# Reading a minibinder's interface with a MarR regulator

The surface this binder covers is mostly helical. It has an oily stretch of leucine, methionine, alanine and valine, together with a tyrosine, an arginine and several acidic side chains. It belongs to a MarR family transcriptional regulator from Streptomyces, and the 70-residue minibinder meets it with two helices.

Target sequence: MTTTLTSRERAAAQAYIRLMETARAVLTDPALAPMAVVHLSSPMAEADEALRRAGLSGNEARLLRLVSALRSPDGTVRP

Starting binder: PTKKELRQRWFDENQEAIREVVAEINSIKANAGDDSDAQVQAKLDRAIHAVLFKMFRIYRKYLRRIAAVN

This is the structural model for those sequences.
């Protein structure tokens, strides 16, 4: 990654992180998993729109690099 | 096809993807006897990333079709 994150890229990565955490909670819980499409439909639509606005739709590798960048170097390395 | 029919097909394709990943999650748990907790979590994360990317593809497949119906 040769540039800093744009605000749209940050929003997209944050929306995907929220989606991923929701999906993990729903899909690993036998009580929730049968209805996972219902639980995930709204956050999926939100994340897809954020990815589209950031130009990240279909670029899985770049998305995952941005997610990694938000979790480690920005938040916990120095403080 | 109507918007309702397209939404049902979208739902059905997502349900199939979810059944597949739930089966994979159950398999990861069933075979966890050899794995550390960290190894199990990594396998689960990979499965979840994969199903989310599949669901994005399904969502995008139907988004344009639904929008095109008058």
């Amino acid at each position: 990654m040769t540039t800093t994150l744009t605000s749209r890229e940050r929003a997209a990565a944050q929306a995907y992180i929220r989606l991923m955490e929701t999906a993990r909670a729903v899909l690993t819980d036998p009580a929730l998993a049968p209805m996972a499409v219902v639980h995930l439909s709204s956050p999926m639509a939100e994340a897809d729109e954020a990815l589209r606005r950031a130009g990240l739709s279909g670029n899985e590798a770049r998305l995952l690099r941005l997610v990694s960048a938000l979790r480690s170097p920005d938040g916990t390395v120095r403080p | 096809p109507t918007k309702k029919e397209l939404r049902q097909r979208w739902f059905d394709e997502n349900q199939e993807a979810i059944r597949e990943v739930v089966a994979e999650i159950n398999s990861i748990k069933a075979n966890a006897g050899d794995d550390s907790d960290a190894q199990v979590q990594a396998k689960l994360d990979r499965a979840i990333h994969a199903v989310l990317f599949k669901m994005f593809r399904i969502y995008r497949k139907y988004l344009r079709r639904i929008a095109a119906v008058n």

Each variant carries one mutation and is compared with the parent, the best design up to that point. The structures and outcomes are computed rather than measured, with every effect coming from a comparison of predicted interfaces.

## 1. What does leucine do in place of the binder's Phe56?

F56L is predicted to be neutral. In the parent, Phe56 extends from helix 2 to the target's Tyr16, Leu19, Met44, Ala47, Asp48 and Leu51. Leucine keeps only Tyr16, Met44 and Asp48, and the binder's Arg60 loses its salt bridge to target Asp48. A fairly large hydrophobic side chain seems to be enough here, even without a ring. The parent keeps Phe56.

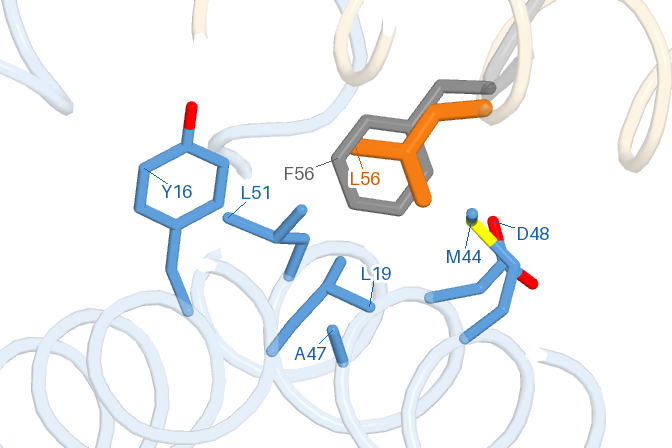
F56L, with the old side chain in gray, the new one in orange, and target residues Tyr16, Leu19, Met44, Ala47, Asp48 and Leu51 in blue. In every panel, a dashed line is a polar contact in that particular model; the text follows the consensus of the predictions, so the two can differ.

## 2. How does tryptophan fare at binder position 18?

Predicted binding is essentially unchanged by I18W. Ile18, on helix 1, rests against the target's Leu27, Ala36 and Val37. The larger indole ring gives up Val37 and reaches Ala23, Val26 and Leu40. Its neighbors both gain and lose contacts, with binder Val21, for example, leaving target Leu27. These changes may cancel out, and the mutation is not kept.

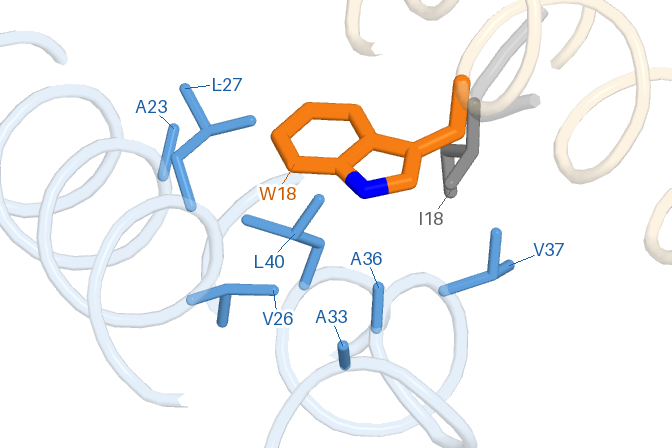
I18W among target residues including Ala23, Val26, Leu27, Ala36, Val37 and Leu40.

## 3. What happens when the binder's Phe53 becomes glutamate?

F53E is expected to hurt. Phe53, on helix 2, lies against the target's Tyr16, Glu60, Leu63 and Leu64. Glutamate finds no lasting partner, and the binder adopts a different pose. A likely reason is that a charged group is a poor substitute for a ring on this largely nonpolar patch, particularly beside the target's negative Glu60.

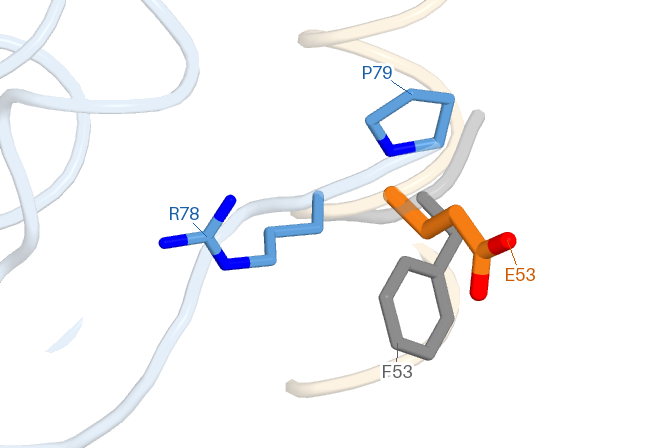
F53E, with the old binder laid onto the new pose and target residues Arg78 and Pro79 shown.

## 4. Does it matter whether binder position 44 is leucine or isoleucine?

It does in the prediction, where affinity rises with L44I. Leu44, on helix 2, has no consistent contact with the target, and isoleucine only grazes target Thr28. One turn along, however, binder Ile48 gains the target's Met20 and Leu27. Meanwhile binder Ile18 leaves target Val37, and binder Gln41 loses its hydrogen bond to target Arg24.

The benefit may be indirect, with the differently branched side chain helping its neighbor settle. L44I is carried forward.

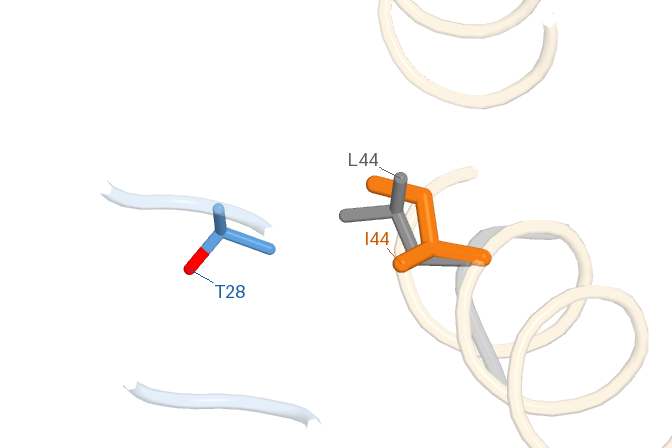
L44I beside target residue Thr28.

## 5. What does tyrosine do at binder position 48?

I48Y is predicted to be deleterious. From helix 2, both side chains touch the target's Met20, Arg24 and Leu27. The differences lie nearby: binder Ile18 regains target Val37, but it and binder Val21 lose target Leu27, while binder Leu52 loses target Ala23. The bulky ring probably props its neighbors away from the surface, and Ile48 stays.

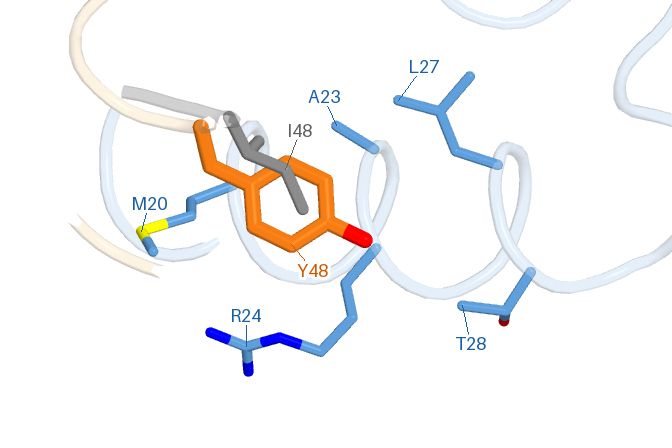
I48Y with target residues Met20, Ala23, Arg24, Leu27 and Thr28.

## 6. What if the binder's Ile18 becomes valine?

Predicted binding is improved by I18V. Valine is one carbon smaller than isoleucine and touches the same target residues, Leu27 and Ala36, so the contacts do not explain the gain. Since the much larger tryptophan is neutral here, size alone is no guide either. I18V joins L44I in the parent.

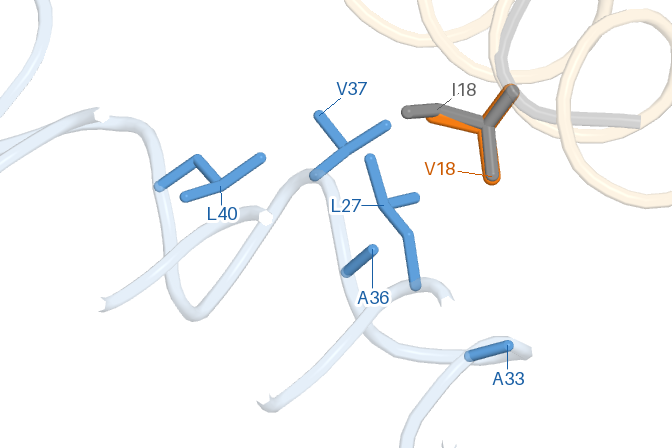
I18V with target residues Leu27, Ala33, Ala36, Val37 and Leu40.

## 7. How does valine fare in place of the binder's Phe56?

With F56V, predicted affinity falls. Of the target pocket surrounding the phenylalanine, valine reaches only Met44, and a new contact between binder Met55 and target Leu40 does not make up the difference. Valine is hydrophobic like the tolerated leucine, but apparently too short to span the pocket.

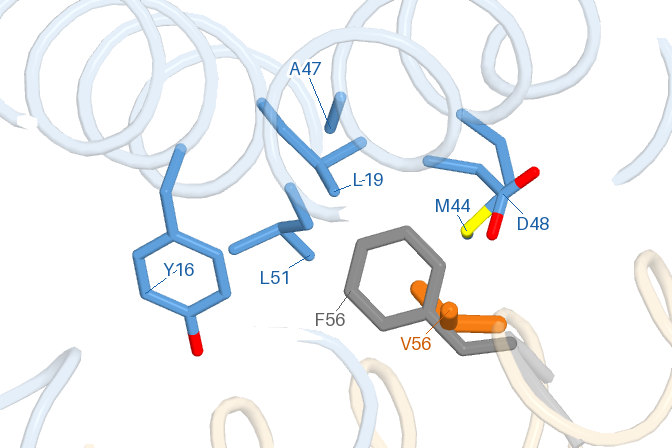
F56V with target residues Tyr16, Leu19, Met44, Ala47, Asp48 and Leu51.

## 8. What does adding a hydroxyl to the binder's Phe56 do?

F56Y is predicted to be strongly deleterious. Tyrosine forms hydrogen bonds with the target's Asp48 and Ser57 and still touches Met44 and Leu51, but it loses Tyr16, Leu19 and Ala47. The salt bridge from binder Arg60 to target Asp48 also disappears.

That bridge is lost in the neutral leucine variant too, so it is unlikely to be the whole cause. More plausibly, the hydroxyl's need for polar partners draws the ring away from its hydrophobic seat.

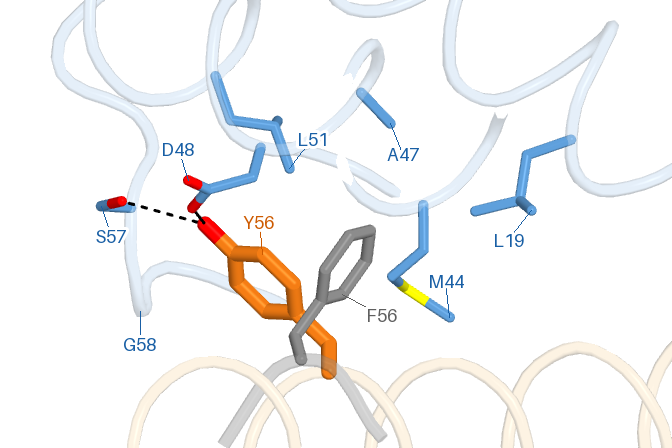
F56Y among target residues including Leu19, Met44, Asp48, Leu51 and Ser57.

## 9. Can asparagine stand in for the binder's Phe53?

Predicted binding is reduced by F53N. Asparagine keeps none of the ring's contacts with the target's Tyr16, Glu60, Leu63 and Leu64. The binder shifts, and its Val21 and Ile25 come away from target Leu27. Because uncharged asparagine and charged glutamate are both unfavorable, the shared cause is probably the missing hydrophobic ring.

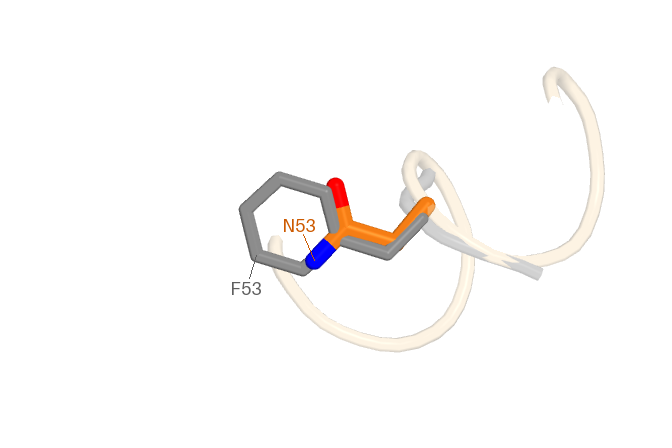
F53N, with the old binder laid onto the new pose and no target residue near enough to draw.

## 10. And what about asparagine at binder position 56?

F56N is expected to hurt. Asparagine hydrogen bonds to the target's Tyr16 and touches Met20, but leaves the rest of the phenylalanine's pocket, and binder Arg60 again loses its salt bridge. Taken together, the variants at this position suggest that nonpolar bulk is worth more here than a new hydrogen bond.

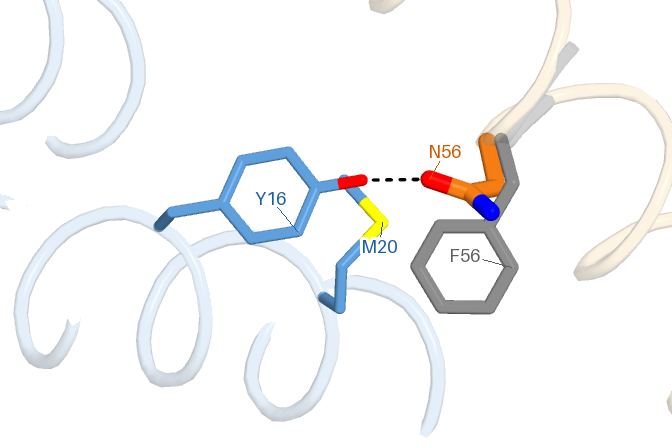
F56N, with the old binder laid onto the new pose and target residues Tyr16 and Met20 shown.

## 11. What happens when the binder's Asp45 becomes tyrosine?

Predicted affinity falls with D45Y. Asp45, on helix 2, touches target Met20 and forms a salt bridge with target Arg24. Tyrosine lies against both but has no negative charge to offer the arginine. Losing that pairing is the likely cost, and the parent keeps Asp45.

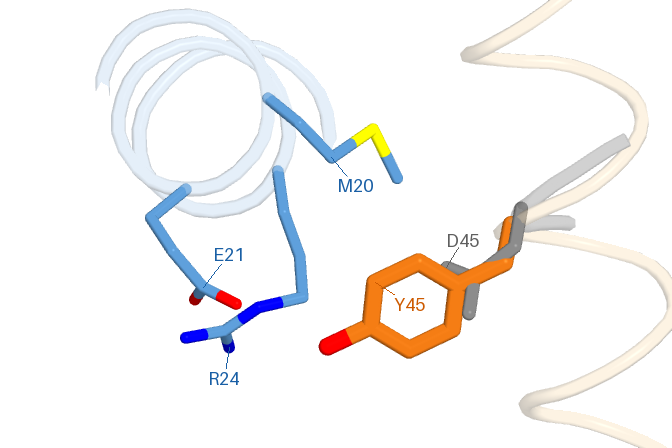
D45Y with target residues Met20, Glu21 and Arg24.

## 12. How does threonine compare with the binder's His49?

H49T is predicted to be neutral. His49, on helix 2, hydrogen bonds to the target's Tyr16 and nestles among that residue, Met20 and Leu64. Threonine retains only Leu64, while binder Met55 picks up target Leu40. The contacts do not readily explain why so much can be given up so cheaply. His49 remains in the parent.

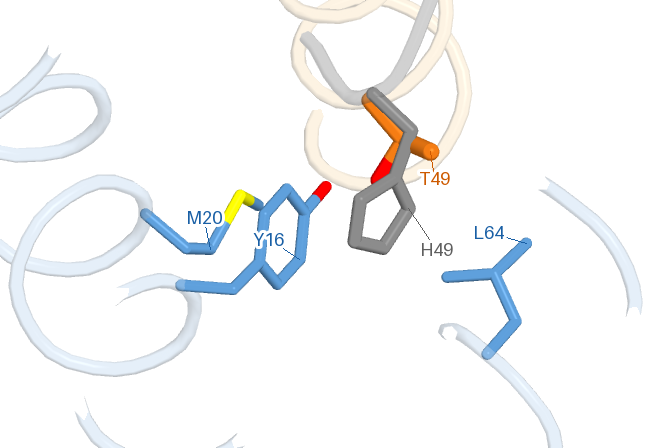
H49T with target residues Tyr16, Met20 and Leu64.

## 13. What does tryptophan do at binder position 22?

V22W reduces predicted binding. Val22, on helix 1, only brushes the target's Leu27 and Ala33. Tryptophan presses against both, as well as Thr28 and Pro30, while binder Ile25 loses its contact with target Thr28. The large ring may be displacing a neighbor that already fits well, so the mutation is left behind.

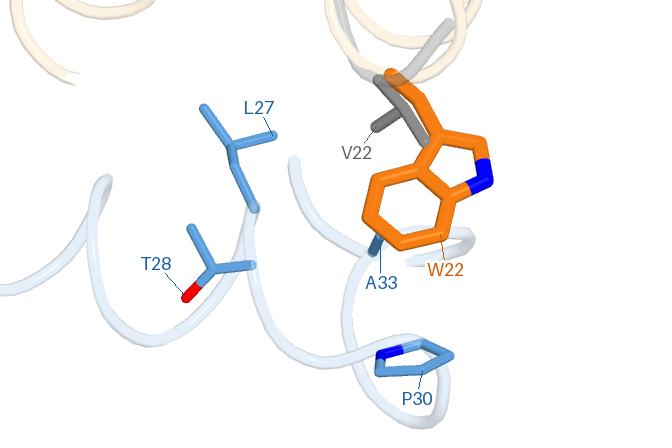
V22W with target residues Leu27, Thr28, Pro30 and Ala33.

## 14. Does the length of the acid at binder position 45 matter?

D45E leaves predicted binding about the same. Glutamate preserves the salt bridge with target Arg24 and drops the contact with target Met20, while binder Gln41 regains its hydrogen bond to that arginine. Set beside the tyrosine variant, this suggests that charge matters more than exact shape. The parent is unchanged.

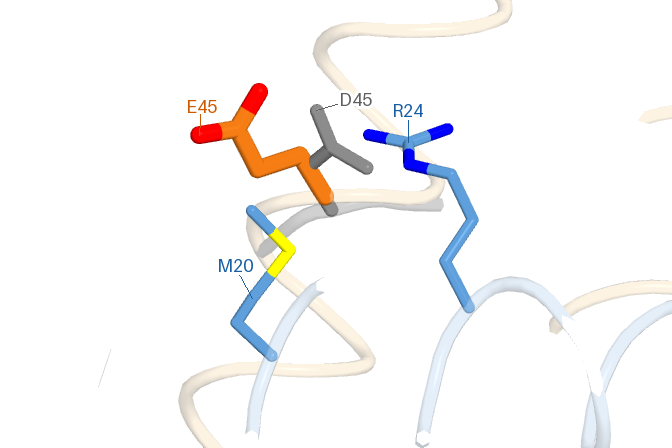
D45E with target residues Met20 and Arg24.

## 15. What if the binder's Met55 becomes valine?

M55V is predicted to be deleterious. Either side chain touches target Met44 from helix 2, and binder Tyr59 even gains a contact with it, so the contacts offer no clear cause. Valine is shorter and generally less comfortable in a helix than methionine, which might contribute. Met55 stays.

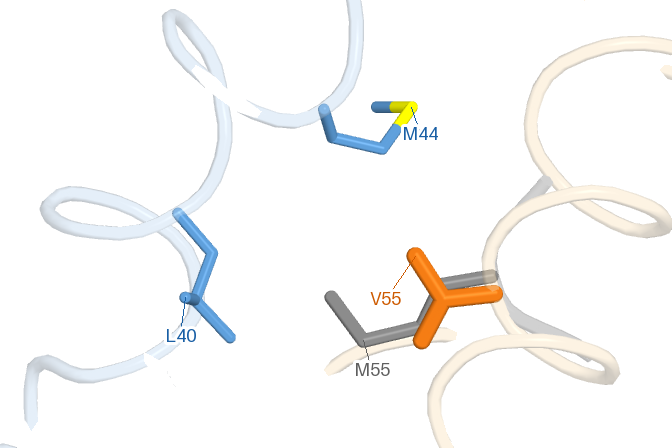
M55V with target residues Leu40 and Met44.

## 16. How does arginine fare in place of the binder's Tyr59?

Y59R is expected to help. Tyr59, on helix 2, leans on the target's Ala45 and Asp48. Arginine keeps both contacts and adds a salt bridge to Asp48, although binder Gln15 loses a hydrogen bond to the backbone of target Pro34. Arginine probably suits the site because its long stem can cover the surface while its positive tip pairs with the acid. Y59R is carried forward.

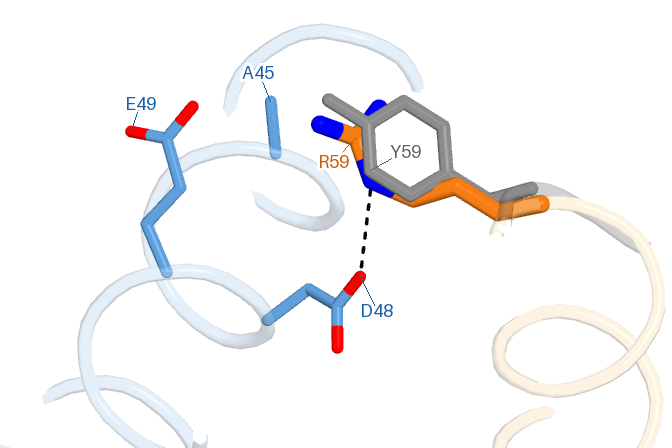
Y59R with target residues Ala45, Asp48 and Glu49.

## 17. What does leucine do in place of the binder's Arg57?

Predicted binding is essentially unchanged by R57L. Arg57, on helix 2, forms a salt bridge with target Glu60, whereas leucine has no regular partner. Binder Phe53 gains a contact with target Leu63, which may compensate, or the bridge may simply contribute little. The parent keeps Arg57.

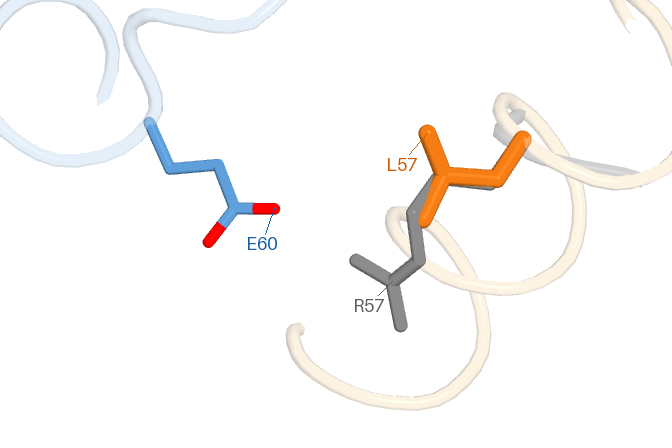
R57L beside target residue Glu60.

## The best design and what the target wants

The best design combines L44I, I18V and Y59R. Its predicted binding is greatly improved over the start, and its interface is modelled with confidence.

Final binder: PTKKELRQRWFDENQEAVREVVAEINSIKANAGDDSDAQVQAKIDRAIHAVLFKMFRIRRKYLRRIAAVN

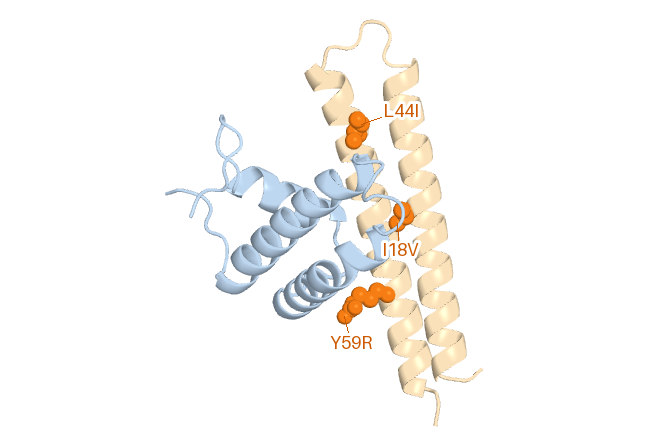
The final complex, with the target in pale blue, the binder in pale orange, and the side chains changed by I18V, L44I and Y59R as orange spheres.

The predictions favor a hydrophobic face on binder helix 2, where Ile48, Leu52, Phe53 and Phe56 cover the target around Tyr16, Leu19, Met20 and Met44. Binder position 53 favors phenylalanine, as both polar replacements alter the pose. Position 56 takes phenylalanine or leucine, while valine, asparagine and especially tyrosine are disfavored. Position 55 prefers methionine to valine, and position 44 prefers isoleucine to leucine.

Around this core, the predictions favor an acid at binder position 45 for target Arg24, and arginine at binder position 59 for target Asp48, which also pairs with binder Arg60. The polar contacts of binder His49 and Arg57 appear more dispensable.

On binder helix 1, Val18, Val21 and Ile25 supply modest nonpolar side chains for the target's Leu27, Ala36 and Val37, with valine the best of those tried at position 18. Added contact alone is a poor guide: the predictions argue against tryptophan at binder position 22, tyrosine at 48, and trading the hydrophobic fit at 56 for hydrogen bonds.